Researcher: The binder covers a helical surface of the copper homeostasis protein CutC homolog from Flavobacteriales, where exposed hydrophobic side chains lie among polar ones. It is a 63-residue minibinder, and these are the sequences.

Target: MLEIATFCLEDAFRAAEAGADRIEVCKDYEEGGITPPTEWIFALNQAIQIPIVSMVRPRGGGFCYSGEEIKEIRDGGHSLKSAGSQELVLGCLNEKLEIDVSLNKSLIQDWGLPATLHRAFDKCQDSFKAIDDAVESGFIRILSGKGAENPKLLEKIKKYANERIQIIPGGGIRSENIEKYLKLGFDTIHSSAKTGIQSRMDPGEIALLKLKLYESLK

Starting binder: MDFIDLLVEAYDERKDLPPEEIDAALYEIVRESLRAGGVDDEAIVEKVWEGAKRTVKRVRRQR

Backbone model:
């Protein structure tokens, strides 16, 4: 399965056409991906046939939020669900950079949608405790970029999760490096598919990633 | 404000107009929202408009 992170409405449509299996919809690449407008989710839900998962993140920067920002997160998830999002993507940390179990659990239960913990996971000092906390919070999936610099740690993370929660590798995955993740047994990959000097989303890269995923399943 | 709430509000502001004038105004809101996101493909706009029209009608009946 190939999940493509997109940061504008046009690219979400182009990624679906190019063969993505799931679209993560964000706004503003420069902010690292924040909550998209509900009209984008509505439009995609009417016009494409693959699952849409939506970012719930009110701002760039850190993942420890004020009461006002928590209200914005909660309301944002309800609005994205109403617009047709099948899943939500979030991650709230406390001031110690640990997963805020009670907060994430409350949000996920309130929305009643499947939820992915985004790369806030990568900010946690103890990855194994963070896995336990994500499971307790009710996340079904963790997106981690830790494999880029430490494939052995990523392998340990996958083994420790032990089917309790899906681990998907992300962060700079392209056709040139995807094979190292496939050799570790990952069959779901997260990529922005940005290539070239302009770092633009590339439909040809999506096609190459899909081909390599298909070949690995043989 | 959610996109459907925006459309419902736009409908209610114009409820005394002929139906075709209401539809034209709402269609323009849909088209401009997609254009702001870089999308002006007429087939996509039409699909989204048809969904929007159904959804606005359903939401207004529930109120």
């Amino acid at each position: 399965m190939l999940e493509i992170a997109t940061f504008c409405l046009e690219d979400a449509f182009r990624a679906a056409e190019a063969g993505a299996d799931r679209i993560e919809v964000c706004k503003d690449y420069e902010e690292g991906g924040i909550t998209p407008p509900t009209e984008w989710i509505f439009a995609l839900n009417q016009a494409i046939q693959i699952p849409i998962v939506s970012m719930v993140r009110p701002r760039g920067g850190g993942f420890c939020y004020s009461g006002e920002e928590i209200k914005e997160i909660r309301d944002g998830g309800h609005s994205l669900k109403s617009a047709g999002s099948q899943e939500l993507v979030l991650g709230c940390l406390n001031e110690k950079l640990e997963i805020d179990v009670s907060l994430n659990k409350s949000l996920i239960q309130d929305w009643g949608l499947p939820a992915t913990l985004h790369r806030a996971f990568d900010k946690c000092q103890d990855s194994f405790k963070a896995i336990d906390d994500a499971v307790e919070s009710g996340f079904i999936r963790i997106l981690s970029g830790k494999g880029a610099e430490n494939p052995k740690l990523l392998e340990k993370i996958k083994k420790y999760a032990n089917e309790r929660i899906q681990i998907i590798p992300g962060g700079g995955i392209r056709s040139e490096n995807i094979e190292k993740y496939l050799k570790l047994g990952f069959d779901t990959i997260h990529s922005s598919a940005k290539t070239g000097i302009q770092s633009r989303m590339d439909p040809g890269e999506i096609a190459l990633l899909k081909l390599k995923l298909y070949e690995s399943l043989k | 404000m959610d996109f459907i709430d925006l459309l419902v509000e736009a409908y209610d502001e114009r409820k005394d107009l002929p139906p075709e004038e209401i539809d034209a105004a709402l269609y323009e809101i849909v088209r401009e929202s997609l254009r702001a996101g870089g999308v002006d493909d007429e087939a996509i706009v039409e699909k989204v408009w048809e969904g929007a029209k159904r959804t606005v009608k359903r939401v207004r009946r529930q109120r």

How do they meet?

Modeller: All the structures and binding effects here come from computation rather than measurement. The binder's Phe3 and Ile4 in helix 1, and Val48, Ala52 and Thr55 in helix 3, surround the target's Phe42. Binder Val39, in a loop, and Ile44 cover target Phe13. Each round is compared with the template, the best design so far.

Researcher: What happens with L34S, K47T and A52M?

Modeller: The design ranks far worse. In the template, binder Leu34 in helix 2 grazes target Leu9 and Ala43, while Lys47 and Ala52 rest against target Ala47 and Phe42. The variant has no reliable placement, so its contacts are unknown. Methionine may crowd Phe42, but that effect isn't isolated.

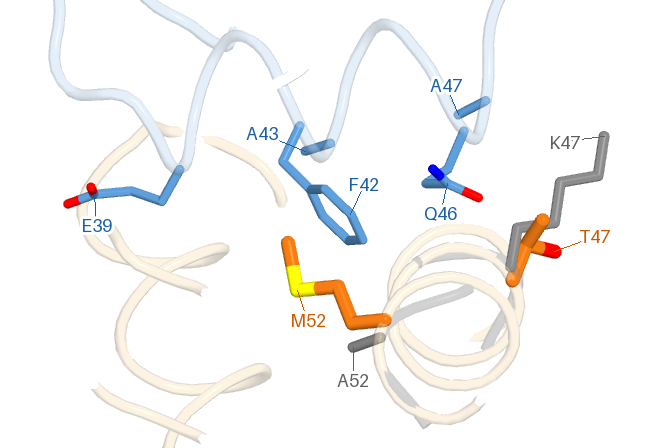
K47T and A52M overlaid on the template's pose near target Phe42 and Ala47, with old side chains gray, new ones orange and target residues blue. These views use one predicted model apiece and draw its polar contacts as dashes; the discussion ignores those that don't recur across predictions.

Researcher: And F3Y, D12R, L34F and V48I?

Modeller: Predicted affinity decreases sharply, and the binder shifts. Its Tyr3 keeps target Phe42 but loses Glu39 and a backbone hydrogen bond to Thr38. Binder Phe34 meets target Leu9, Glu39 and Ala43, Ile48 trades Phe42 for Phe13, and position 12 stays off the interface. Binder Asp2 loses its hydrogen bond to target Ser79, and Gly37 its bond to Glu10, which the backbone of binder Asp40 and Asp41 takes over. The bulkier side chains may force a poorer fit.

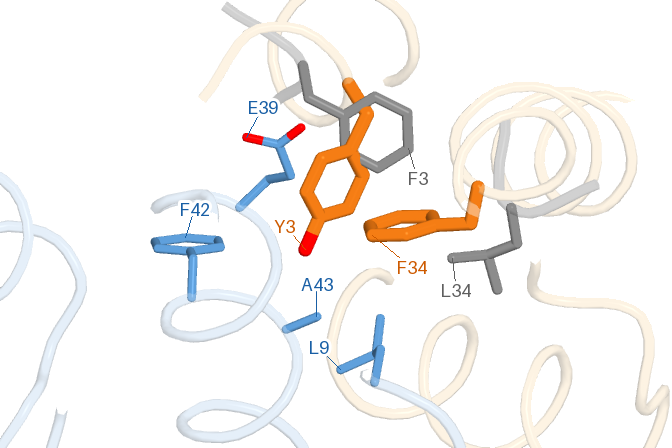
F3Y and L34F near target Leu9, Glu39, Phe42 and Ala43, with the old binder overlaid on the new pose.

Researcher: What about D2L, F3M and L34N?

Modeller: It ranks about the same, and the template stays. Binder Leu2 exchanges the hydrogen bond to target Ser79 for contact with Thr38 and Ser82. Met3 keeps target Glu39 and Phe42 without the Thr38 bond, and Asn34 remains peripheral. Binder Asp41 gains a salt bridge to target Arg14 and Leu7 reaches Phe42, but Val48 and Thr55 leave that ring and Gly37 loses Glu10. Gains and losses may cancel.

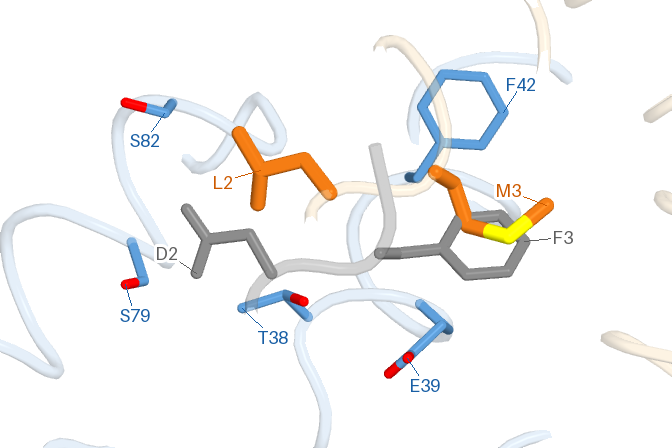
F3M and D2L beside target Thr38, Glu39, Phe42, Ser79 and Ser82.

Researcher: How do D2A, L34R and I44L fare?

Modeller: They are predicted to destabilize the complex greatly, leaving its arrangement uncertain. Alanine cannot make binder Asp2's side-chain hydrogen bond, arginine brings a long charged group near target Leu9, and leucine reshapes helix 3's contact with target Phe13. Their shares cannot be separated.

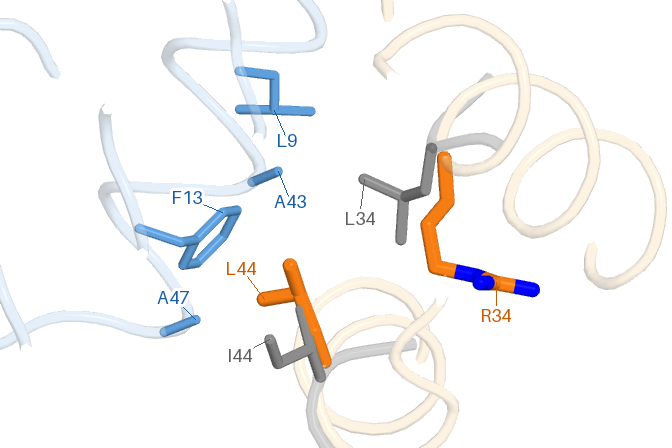
I44L and L34R overlaid on the template's pose near target Leu9, Phe13, Ala43 and Ala47.

Researcher: Take I4P, K47A, R54Q and T55R.

Modeller: That variant ranks much worse. Binder Pro4 still touches target Phe42, but Ala47 only skims the target, and Gln54 loses arginine's faint contact with target Gln46. Arg55 leaves Phe42 and hydrogen-bonds to the backbone of target Ser82. That bond may not repay the lost packing.

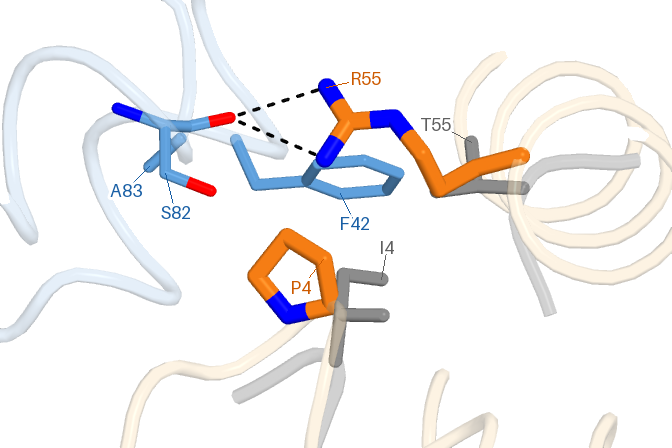
T55R and I4P with target Phe42, Ser82 and Ala83.

Researcher: What comes of G37M, V39I, K47S and A52V?

Modeller: A large decrease in predicted affinity, with no dependable binding position. Binder Gly37, in helix 2, makes a backbone-to-backbone hydrogen bond with target Glu10, and Val39 nestles against Leu9, Glu10 and Phe13. Enlarging both could disturb this corner, though the binder's contacts with target Ala47 and Phe42 are altered too.

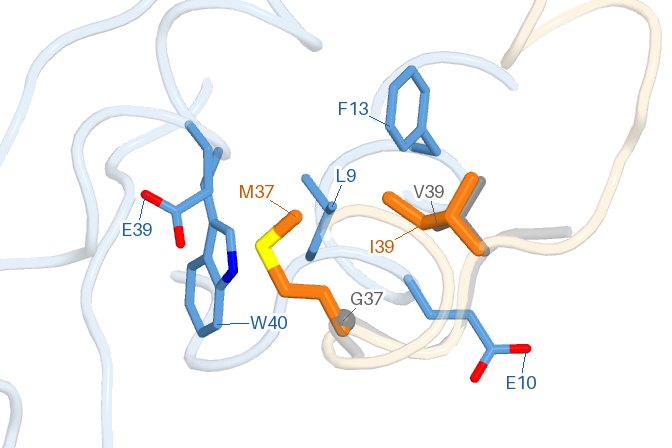
V39I and G37M overlaid on the template's pose near target Leu9, Glu10, Phe13 and Trp40.

Researcher: And S33D, V39A, I44V and G51D?

Modeller: These are predicted to destabilize the complex severely, and the model cannot place the binder. Its Ser33 lies against target Glu39, so aspartate may be repelled. Binder Val39 and Ile44 both shrink, probably uncovering target Phe13, and Asp51 adds charge where helix 3 passes target Phe42 and Gln46.

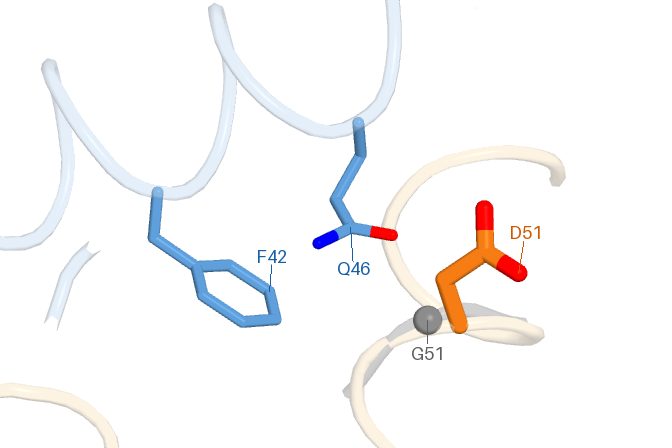
G51D overlaid on the template's pose beside target Phe42 and Gln46.

Researcher: What do I4V, E28R, E32D and S33A do?

Modeller: Predicted affinity increases, and this becomes the template. Binder Val4 keeps target Phe42 and Ala33 keeps Glu39, while positions 28 and 32 in helix 2 make no lasting target contact. Binder Asp2 moves its hydrogen bond from target Ser79 to Ser82, and Phe3 now also leans on Thr38. The smaller side chains may let the binder settle closer, but no single substitution can claim the gain.

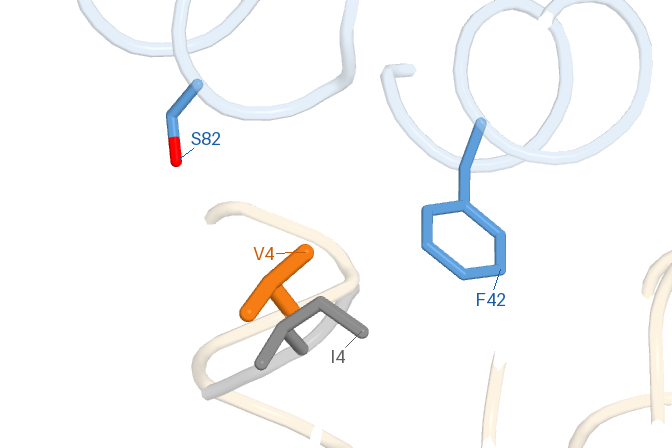
I4V with target Phe42 and Ser82.

Researcher: How about D2A, I44A, K47R and A52R?

Modeller: The result ranks far worse and has no trustworthy placement. The alanines remove the binder side chains that reach target Ser82 and Phe13. Arg47 broadens the group beside target Ala47, and Arg52 puts bulk and charge where alanine fits against Phe42, a plausible clash.

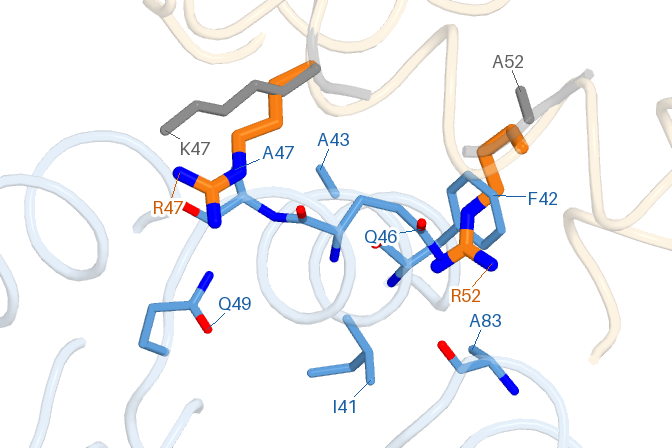
A52R and K47R overlaid on the template's pose near target Phe42, Ala43, Gln46 and Ala47.

Researcher: Then I44Y, K47V and G51E?

Modeller: Predicted affinity decreases steeply, and the binding geometry is unresolved. All three lie on the binder's helix 3, facing target Phe13, Ala47 and Phe42 respectively. Tyrosine and glutamate may need more room than exists, while valine lacks lysine's reach.

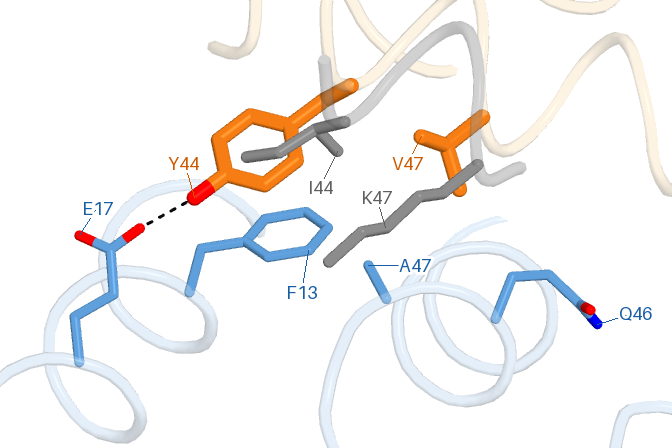
I44Y and K47V with target Phe13, Glu17, Gln46 and Ala47.

Researcher: What about D5E, D12E and V45I?

Modeller: The ranking is essentially unchanged, so none is kept. Binder positions 5 and 12 in helix 1, and 45 in helix 3, lack steady target contact before and after. Binder Leu34 sits more firmly against target Ala43, without evident benefit.

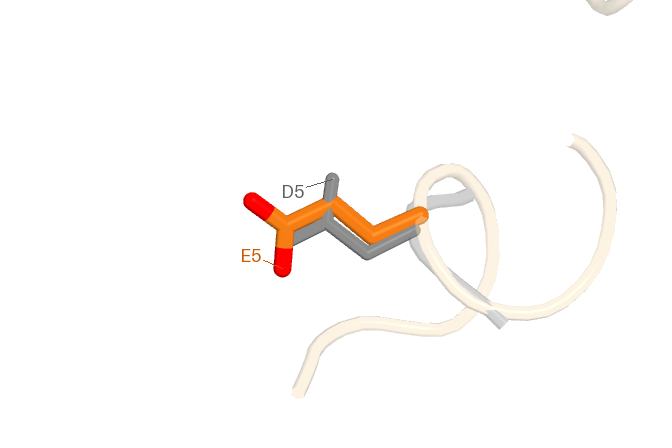
D5E, with no target residue close enough to draw.

Researcher: And F3L, L34K and K47R?

Modeller: Together they are predicted to destabilize the complex heavily, and no clear pose emerges. Binder Phe3 spans target Thr38, Glu39 and Phe42, which leucine may cover less well, although methionine is tolerated in an earlier combination. Binder Lys34 adds charge near target Leu9, and Arg47 alters the contact with Ala47.

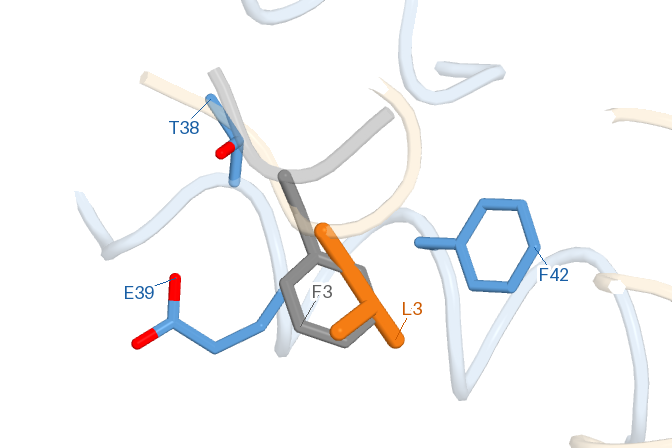
F3L overlaid on the template's pose beside target Thr38, Glu39 and Phe42.

Researcher: How does the set A33K, L34R and V48I do?

Modeller: It ranks much worse, with the binder's position undetermined. Lysine at binder position 33 could in principle pair with target Glu39, but alanine already touches that residue, so space may be short. Binder Arg34 and Ile48 add further bulk near target Ala43.

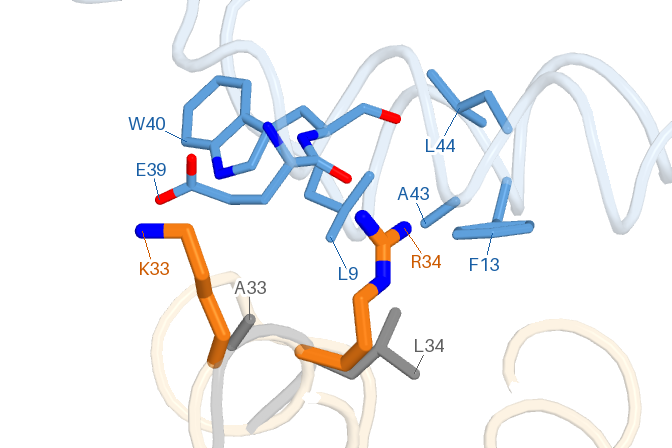
L34R and A33K overlaid on the template's pose near target Leu9, Glu39, Trp40 and Ala43.

Researcher: What follows from D2N, K47F, A52W and T55Y?

Modeller: Predicted affinity decreases greatly, and the docking is unreliable. Binder Asn2 drops the charge beside target Ser82, and aromatic rings replace the helix 3 residues that touch target Ala47 and Phe42. Rings can stack with phenylalanine, but here they may hold the helix away.

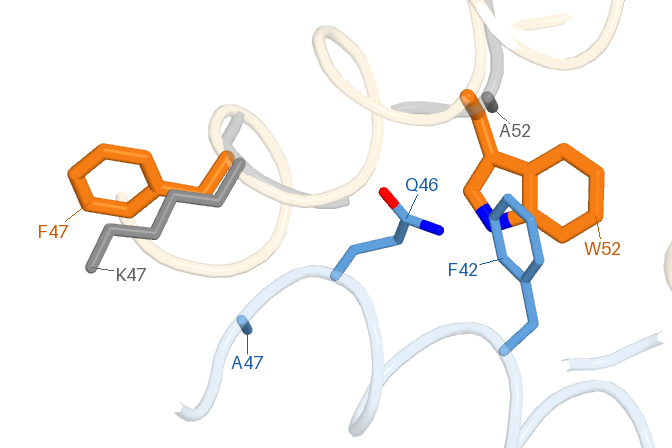
K47F and A52W overlaid on the template's pose near target Phe42, Gln46 and Ala47.

Researcher: And D2G, V4I and G37N?

Modeller: This one ranks far worse. Binder Gly2 loses target Thr38, Ser79 and Ser82, while Ile4 keeps Phe42. Asn37 touches target Leu9 and hydrogen-bonds to Trp40, replacing the backbone bond to Glu10. Binder Phe3 also lets go of target Thr38, and Ala33 of Glu39. The new bond seemingly cannot offset these losses.

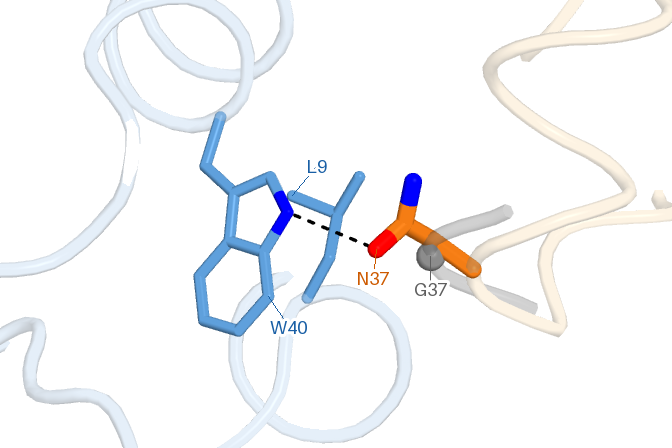
G37N with target Leu9 and Trp40.

Researcher: What of M1H, L34H and I44R?

Modeller: They are predicted to destabilize the complex substantially, with no credible placement. Binder Met1 only brushes target Thr38, but His34 and Arg44 bring polar groups to the hydrophobic patch around target Leu9 and Phe13. Losing isoleucine's fit there is a plausible cost.

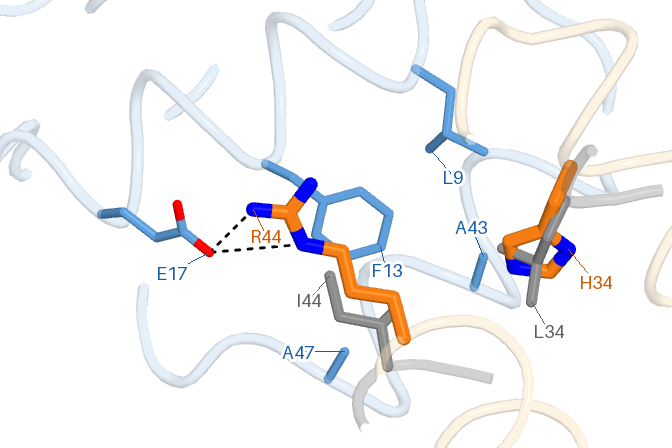
I44R and L34H with target Leu9, Phe13, Glu17, Ala43 and Ala47.

Researcher: And D5E, R31K and W49F?

Modeller: The design ranks better and becomes the template. These binder positions, one in each helix, have no steady target contact before or after. Elsewhere, binder Leu7 meets target Phe42 and Arg54 hydrogen-bonds to Gln46. The effect may be indirect, through helix packing, but the contacts don't show how. D5E also appears in a round with no change, so it earns no individual credit.

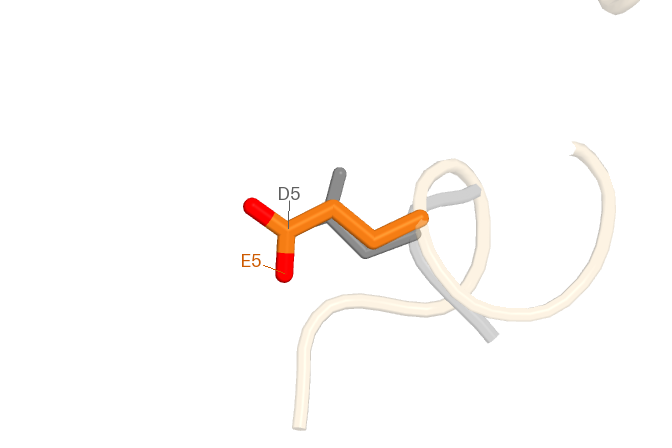
D5E, with no target residue near enough to be shown.

Researcher: Which design is best overall?

Modeller: That one, carrying I4V, D5E, E28R, R31K, E32D, S33A and W49F. It ranks far better than the start, and its interface is predicted with confidence.

Final binder: MDFVELLVEAYDERKDLPPEEIDAALYRIVKDALRAGGVDDEAIVEKVFEGAKRTVKRVRRQR

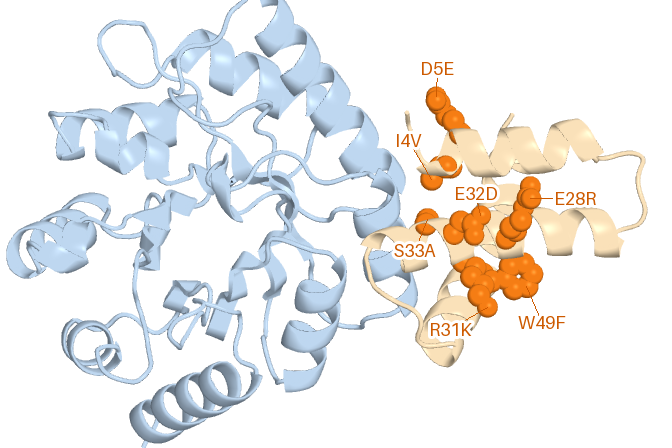
The final complex, target pale blue and binder pale orange, with side chains that differ from the start as orange spheres.

Researcher: So what does this target want from a binder?

Modeller: The predictions favor a close hydrophobic fit around target Phe42, supplied by binder Phe3, Val4, Leu7, Val48, a small Ala52 and Thr55. They favor branched aliphatic side chains at binder positions 39 and 44 over target Phe13, alanine at 33 against Glu39, and lysine at 47 against Ala47. Hydrogen bonds line the rim, from the backbone of binder Met1 and Phe3 to target Thr38, and from binder Asp2, Gly37 and Arg54 to target Ser82, Glu10 and Gln46 respectively.

They disfavor designs that add bulk or charge at binder positions 33, 34, 37, 51, 52 and 55, or that replace Val39, Ile44 or Lys47. Since substitutions always come in groups, those warnings apply to combinations. The predicted gains come from modest trimming at the interface and from changes away from it, with the central contacts preserved.